Target, a restriction endonuclease type IV Mrr domain-containing protein: MRNSSESKEHAELINMMVRHFIGQGARNVRADISGVTTPDVIHGTKQDHVPDLTVDKNGTRIILEAETSSTISDSHTASQWSLFSDAAQKAGGEFHVVVPKGYRGEAQQRATALAIKVHTIWTLS

Starting minibinder: NEETPAEVEEGERLFAAVVRALNGDASPEEAARALEAFRRFLESVGMSIDEYLRRYGERLDPQ

Structure prediction before any mutation:
Amino acid sequence: MRNSSESKEHAELINMMVRHFIGQGARNVRADISGVTTPDVIHGTKQDHVPDLTVDKNGTRIILEAETSSTISDSHTASQWSLFSDAAQKAGGEFHVVVPKGYRGEAQQRATALAIKVHTIWTLS
Amino acid sequence: NEETPAEVEEGERLFAAVVRALNGDASPEEAARALEAFRRFLESVGMSIDEYLRRYGERLDPQ
């Protein structure tokens, strides 16, 4: 469970990505943000997960998950990333991740350890 | 200089309405009101919509 500070960090990452994609002309933007349509559930063999953000950009579906500095290594994250990467690939889309400044390397190591494709790993500058 | 917590909350609420409008979840009239309200909010804090979106893009680093 994220504490109040981590919940704010997580929400800020999602908010940043939504604004980025809107500025890029994305459509059908759904996100875990108060007042915005929630992304559709993605069904897995063992668990279902709801991504933090989905958009359609230039005909490409993007599924994106935000991680805080403390959640990249969680088993829950492994389940989510594996499901979302697979779903994106099957749809001809992209799975993206956003992490705080300084955590790109950890996110890349996690993706490698899970043997999944992450199209883009975003960080805060 | 810096936004107050109340201004941050108001900006987030107004932006969410813009997102819903862009998704087609609002009537044309509601969409126009949402965009205008957000534009006016940004002007009140010294920003245009284009500047607002650019600042958020500049804070992200893709790889």
């Amino acid at each position: 469970m994220r504490n109040s500070s981590e919940s704010k960090e997580h929400a800020e990452l999602i908010n940043m990505m939504v604004r980025h994609f809107i500025g890029q002309g994305a459509r059908n933007v759904r996100a875990d943000i108060s007042g915005v349509t929630t992304p559709d559930v993605i069904h897995g063999t063992k668990q279902d997960h709801v991504p933090d953000l989905t958009v359609d950009k230039n005909g490409t579906r993007i599924i994106l998950e935000a991680e805080t500095s403390s959640t990249i290594s969680d088993s829950h994250t492994a389940s989510q990333w594996s499901l979302f990467s697979d779903a994106a690939q099957k749809a001809g889309g992209e799975f993206h991740v956003v992490v705080p400044k300084g955590y790109r390397g950890e996110a890349q190591q996690r993706a490698t350890a899970l043997a999944i494709k992450v199209h883009t790993i975003w960080t805060l500058s | 200089n810096e936004e107050t917590p109340a201004e941050v909350e108001e900006g987030e609420r107004l932006f969410a309405a813009v997102v819903r409008a862009l998704n087609g979840d609002a009537s044309p009239e509601e969409a126009a009101r949402a965009l205008e309200a957000f534009r006016r909010f940004l002007e009140s804090v010294g920003m245009s919509i284009d500047e607002y979106l650019r600042r958020y893009g500049e804070r992200l680093d893709p790889q």

All structures and effects on binding described here were computed, not measured.

Against the target, the p.Ala31Lys form was predicted to perform on a par with the starting design, which remained the running best. Neither side chain made a stable target contact from this site in the binder's second helix, although binder Asp25 lost its hydrogen bond to target Thr37.

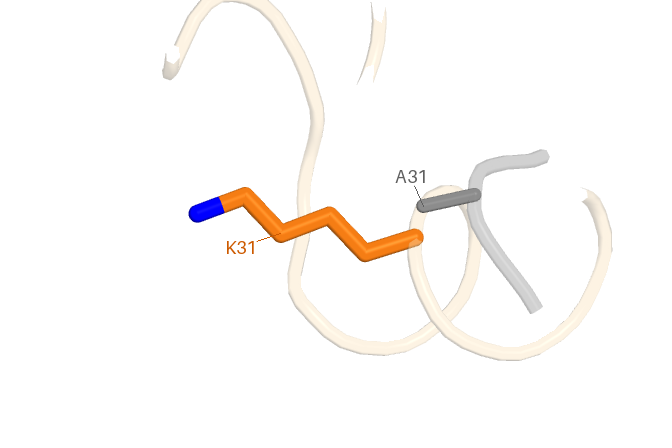
The p.Ala31Lys site, with no target residue in range; close-ups show old side chains in gray, new ones in orange and target residues in blue. The close-ups each come from a single predicted structure, whose polar contacts are dashed; the discussion ignores those that don't recur across predictions.

With p.Asn23Ile, the binder was expected to bind far less tightly. Asn23, in the first helix, had rested against target Asn28 and Val29 and hydrogen-bonded to the Val29 backbone. The mutant could not be placed reliably, but isoleucine's side chain cannot make that bond, which may explain the drop.

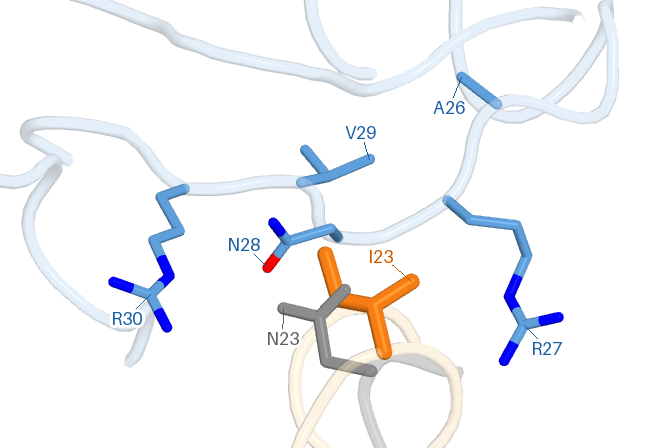
The p.Asn23Ile mutant overlaid on the earlier pose, near target Arg27, Asn28 and Val29.

The p.Gly57Ser mutant's predicted affinity increased greatly, and it became the running best. Gly57, in the third helix, had only grazed target His20, whereas serine hydrogen-bonded to it. That bond probably drove the gain, and replacing a flexible glycine may also have steadied the helix.

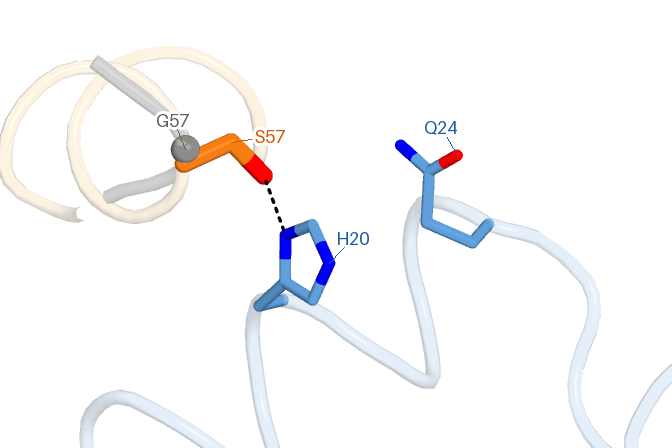
The p.Gly57Ser substitution beside target His20 and Gln24.

The p.Phe15Arg + p.Asn23Arg form was predicted to perform far worse than the running best, and its position on the target was uncertain. It gave up both the Phe15 ring, which had lain against target Val18, Arg19 and Ile22, and the Asn23 amide, which had bonded to the backbone of target Asn28 and Val29. Long, charged arginine seemed a poor replacement for either, though the two effects could not be separated.

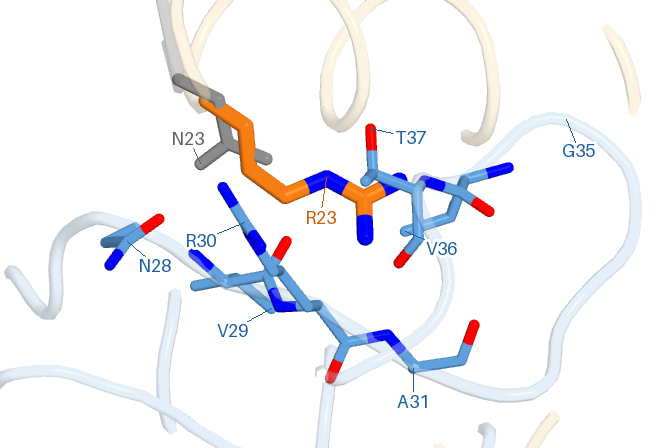
The p.Asn23Arg substitution overlaid on the earlier pose, near target Asn28, Val29 and Val36.

With p.Asp25Glu + p.Ala26Leu, the binder was expected to bind more tightly, and both loop substitutions were carried forward. The longer Glu25 kept the hydrogen bond to target Thr37, while Leu26, like alanine, had no lasting partner. Binder Arg20 lost its bond to the backbone of target Gly35. These contacts did not explain the gain.

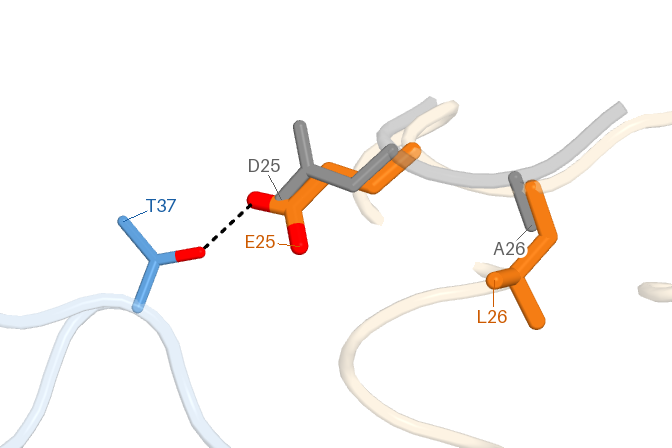
The p.Asp25Glu + p.Ala26Leu pair with target Thr37.

The p.Phe15Tyr + p.Ala16Lys + p.Val19Asn + p.Arg20Tyr mutant's computed affinity decreased sharply. Tyr15 and Lys16 gained hydrogen bonds, including to target Asn15, Asn19 bonded to the backbone of target Val29, and Tyr20 leaned on target Gly35. However, binder positions 15 and 22 came away from target Ile22, position 19 stopped packing against target Val29 and Val36, and binder Tyr52 and Leu53 no longer packed against target Arg19. The new polar bonds apparently could not repay the lost nonpolar contact.

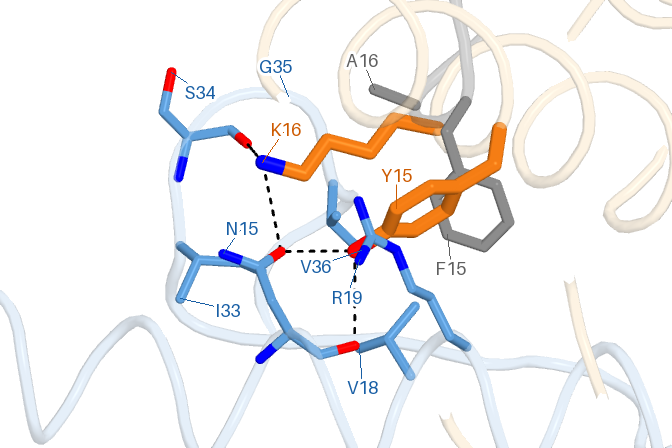
The p.Phe15Tyr + p.Ala16Lys substitutions among target Asn15, Val18, Arg19 and Ser34.

Against the target, the p.Leu53Gln + p.Leu60Lys form was modelled as far worse than the running best. Leu53 had covered target Arg19, Ile22 and Gly23, and Leu60 had nestled among target Met16, Met17, His20 and Trp122. Neither polar replacement held a contact, and the bond from binder Ser57 to target His20 disappeared. These largely greasy surfaces probably offered glutamine and lysine little reward for shedding water.

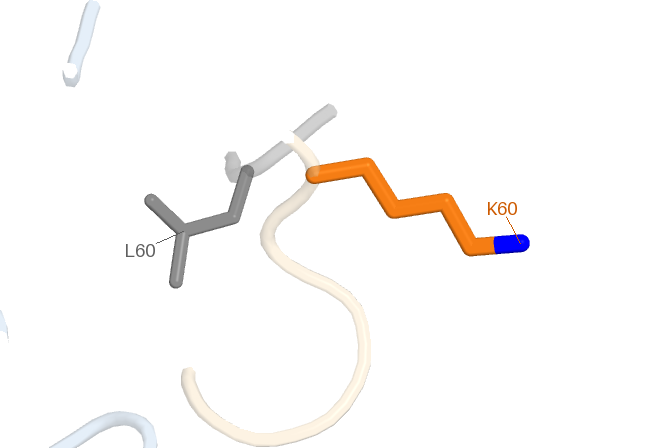
The p.Leu60Lys site, with the old binder overlaid on the new pose and no target residue in range.

With p.Glu3Leu + p.Val8Lys + p.Glu12Asp + p.Val45His, tighter binding was expected, and all four joined the running best. Binder Lys8 formed a salt bridge with target Glu12, where valine had made no stable contact. Binder Asp12 formed another with target Arg19, which the old glutamate had only brushed. Positions 3 and 45 stayed off the interface, so charge pairing was the likeliest cause, though no substitution was tested alone.

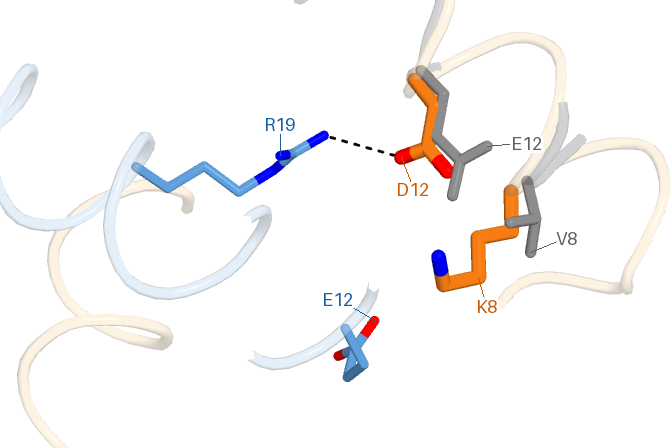
The p.Val8Lys + p.Glu12Asp substitutions facing target Glu12 and Arg19.

The p.Asp12Glu + p.Glu36Ala + p.Phe41His + p.Arg59Asp mutant's predicted affinity decreased. Restoring glutamate at binder position 12 removed the salt bridge to target Arg19. Asp59 kept arginine's contacts with target Met16 and Ser125, and positions 36 and 41 had no steady ones before or after. The lost bridge was a plausible cause, but effects on the binder's own fold could not be excluded.

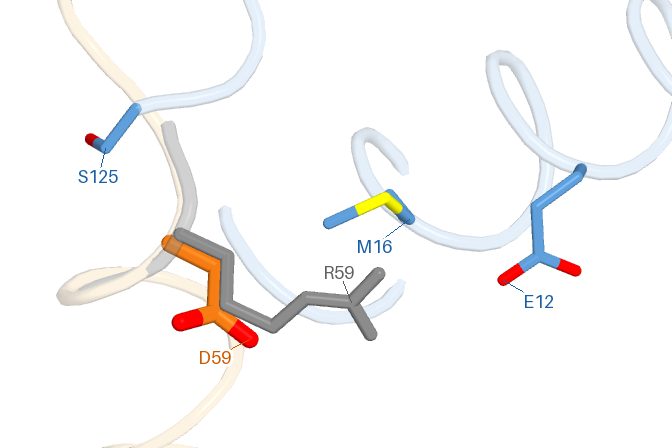
The p.Arg59Asp substitution with target Glu12, Met16 and Ser125.

The p.Arg20Glu + p.Glu58Ser + p.Leu60Pro + p.Asp61Asn form was predicted to fare much worse than the running best. Glu20 gained bonds to target Thr37 as binder Glu25 lost its own, and Ser58 met target Met16. Pro60, however, did not reach target Met16 or Met17, and Asn61 lacked aspartate's salt bridge to target Arg104 and its backbone bond to target Thr123. A looser binder tail probably outweighed the additions.

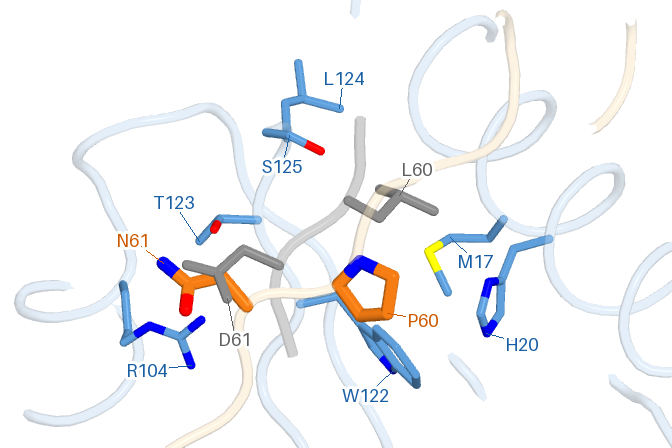
The p.Leu60Pro + p.Asp61Asn substitutions near target His20, Arg104, Trp122 and Thr123.

With p.Leu60Tyr, the binder was expected to bind far less tightly. Tyrosine kept all of leucine's partners and added target Leu124, but binder Ser57 lost its bond to target His20 and binder Arg59 slipped off target Met16. The larger ring seemed to fit only by displacing its neighbors, so touching more residues was no guarantee of improvement.

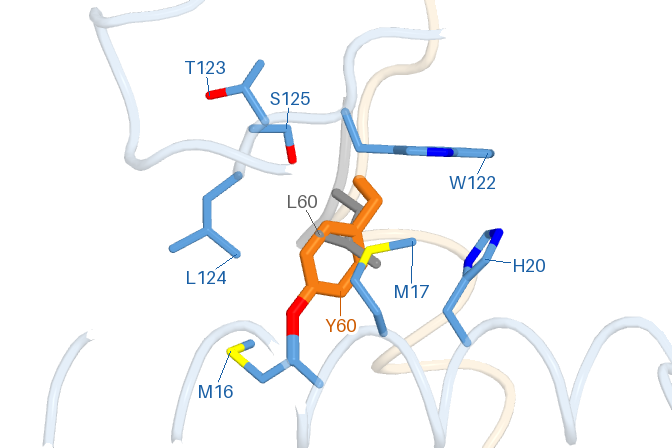
The p.Leu60Tyr substitution among target Met16, Met17, His20, Trp122 and Leu124.

The p.Glu58Ala mutant's computed affinity was roughly maintained, and the running best stood. Both side chains merely skimmed target Ser125, suggesting that the glutamate contributed little. Some packing was lost elsewhere, including that of binder Val19 against target Ile22, without an evident net cost.

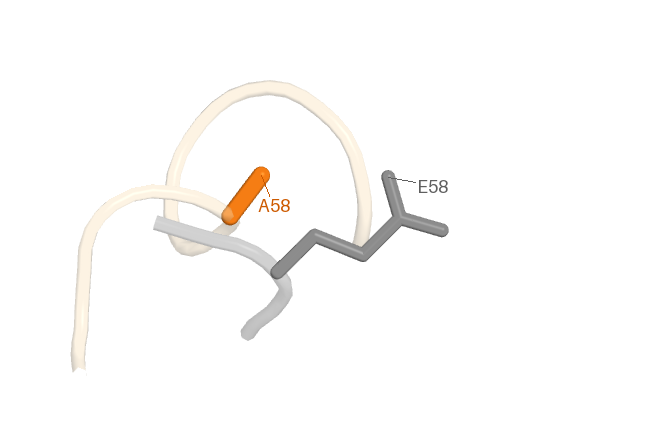
The p.Glu58Ala site, with no target residue near enough to draw.

Against the target, the p.Arg20Lys form was predicted to match the running best and was not adopted. Lysine preserved the positive charge and, like arginine by this stage, made only glancing contact with target Gly35.

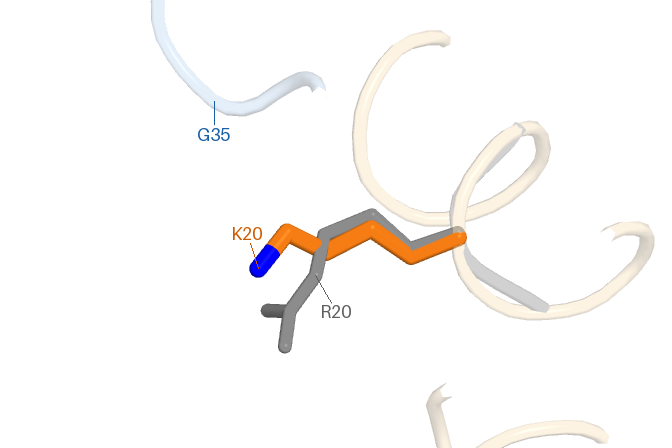
The p.Arg20Lys substitution beside target Gly35.

With p.Lys8Arg + p.Glu58Leu, much weaker binding was expected. Arg8 still paired with target Glu12 but sat near the positive target Arg19, while position 58 went from brushing target Ser125 to brushing target Met16. Similar like-charge encounters had been tolerated with p.Glu58Ala, so repulsion alone was an unconvincing explanation. This time the bond from binder Ser57 to target His20 also broke, which may have mattered more.

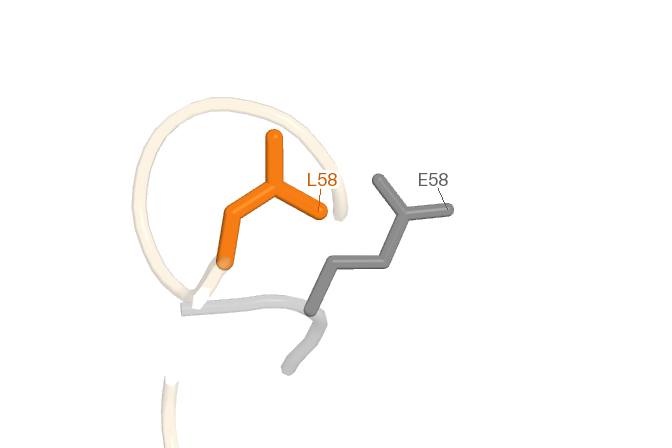
The p.Glu58Leu site, with no target residue within drawing distance.

The p.Pro62Met mutant's predicted affinity was about the same, so proline stayed. Methionine kept the contact with target Trp122 and added one with target Thr120, but lost the backbone hydrogen bond to target Arg104, apparently an even trade.

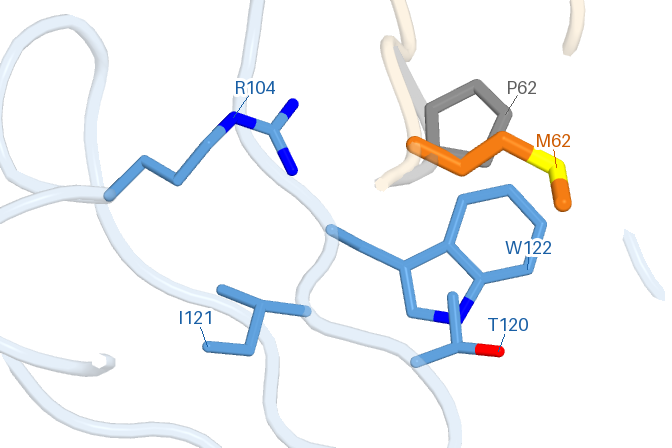
The p.Pro62Met substitution with target Arg104, Thr120, Ile121 and Trp122.

The p.Asp12Tyr form was predicted to perform far worse than the running best. Tyrosine lay against target Asn15 instead of bridging to target Arg19, which also lost its packing with binder Leu53 and now bonded to the backbone of binder Tyr52 rather than its side chain. Together with the glutamate results, this suggested that both charge and short reach mattered at binder position 12.

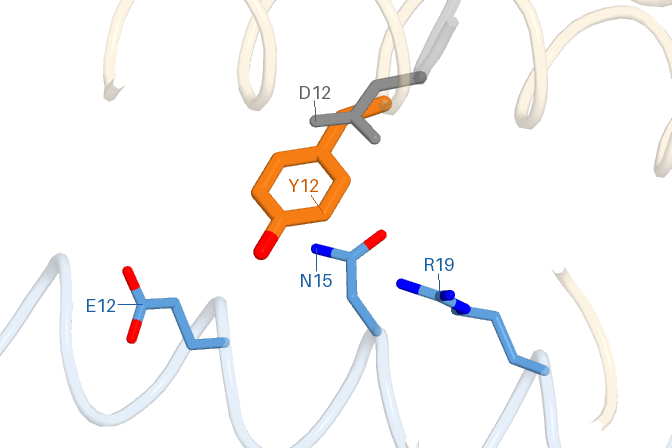
The p.Asp12Tyr substitution near target Glu12, Asn15 and Arg19.

The best design overall carried p.Glu3Leu + p.Val8Lys + p.Glu12Asp + p.Asp25Glu + p.Ala26Leu + p.Val45His + p.Gly57Ser. It was predicted to bind far better than the start, with a confidently modelled interface.

Final sequence: NELTPAEKEEGDRLFAAVVRALNGELSPEEAARALEAFRRFLESHGMSIDEYLRRYSERLDPQ

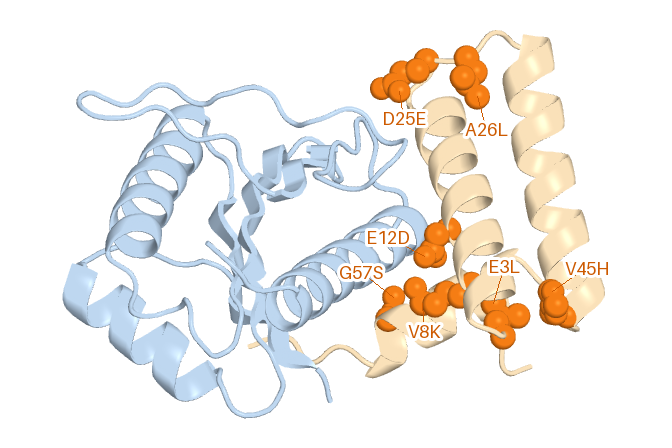
The final complex, with the target in pale blue, the binder in pale orange and side chains that differ from the start as orange spheres.

For this target, the predictions favored a nonpolar core, with binder Phe15, Val19 and Leu53 around target Ile22, and binder Leu60 against target Met16, Met17, His20 and Trp122. Beside that core they favored compact hydrogen-bonding side chains: binder Asn23 for the backbone of target Asn28 and Val29, and binder Ser57 for target His20. The preferred charges were binder Lys8, Asp12 and Asp61, opposite target Glu12, Arg19 and Arg104, respectively.

Single substitutions supported the choices at binder positions 12, 23, 57 and 60, while the others rested on combined mutants. Binder positions 20, 31, 58 and 62 each tolerated the one replacement tried alone. The predictions argued against making the core polar, replacing Asn23 or Asp12, or adding bulk at position 60 at the expense of the Ser57 hydrogen bond.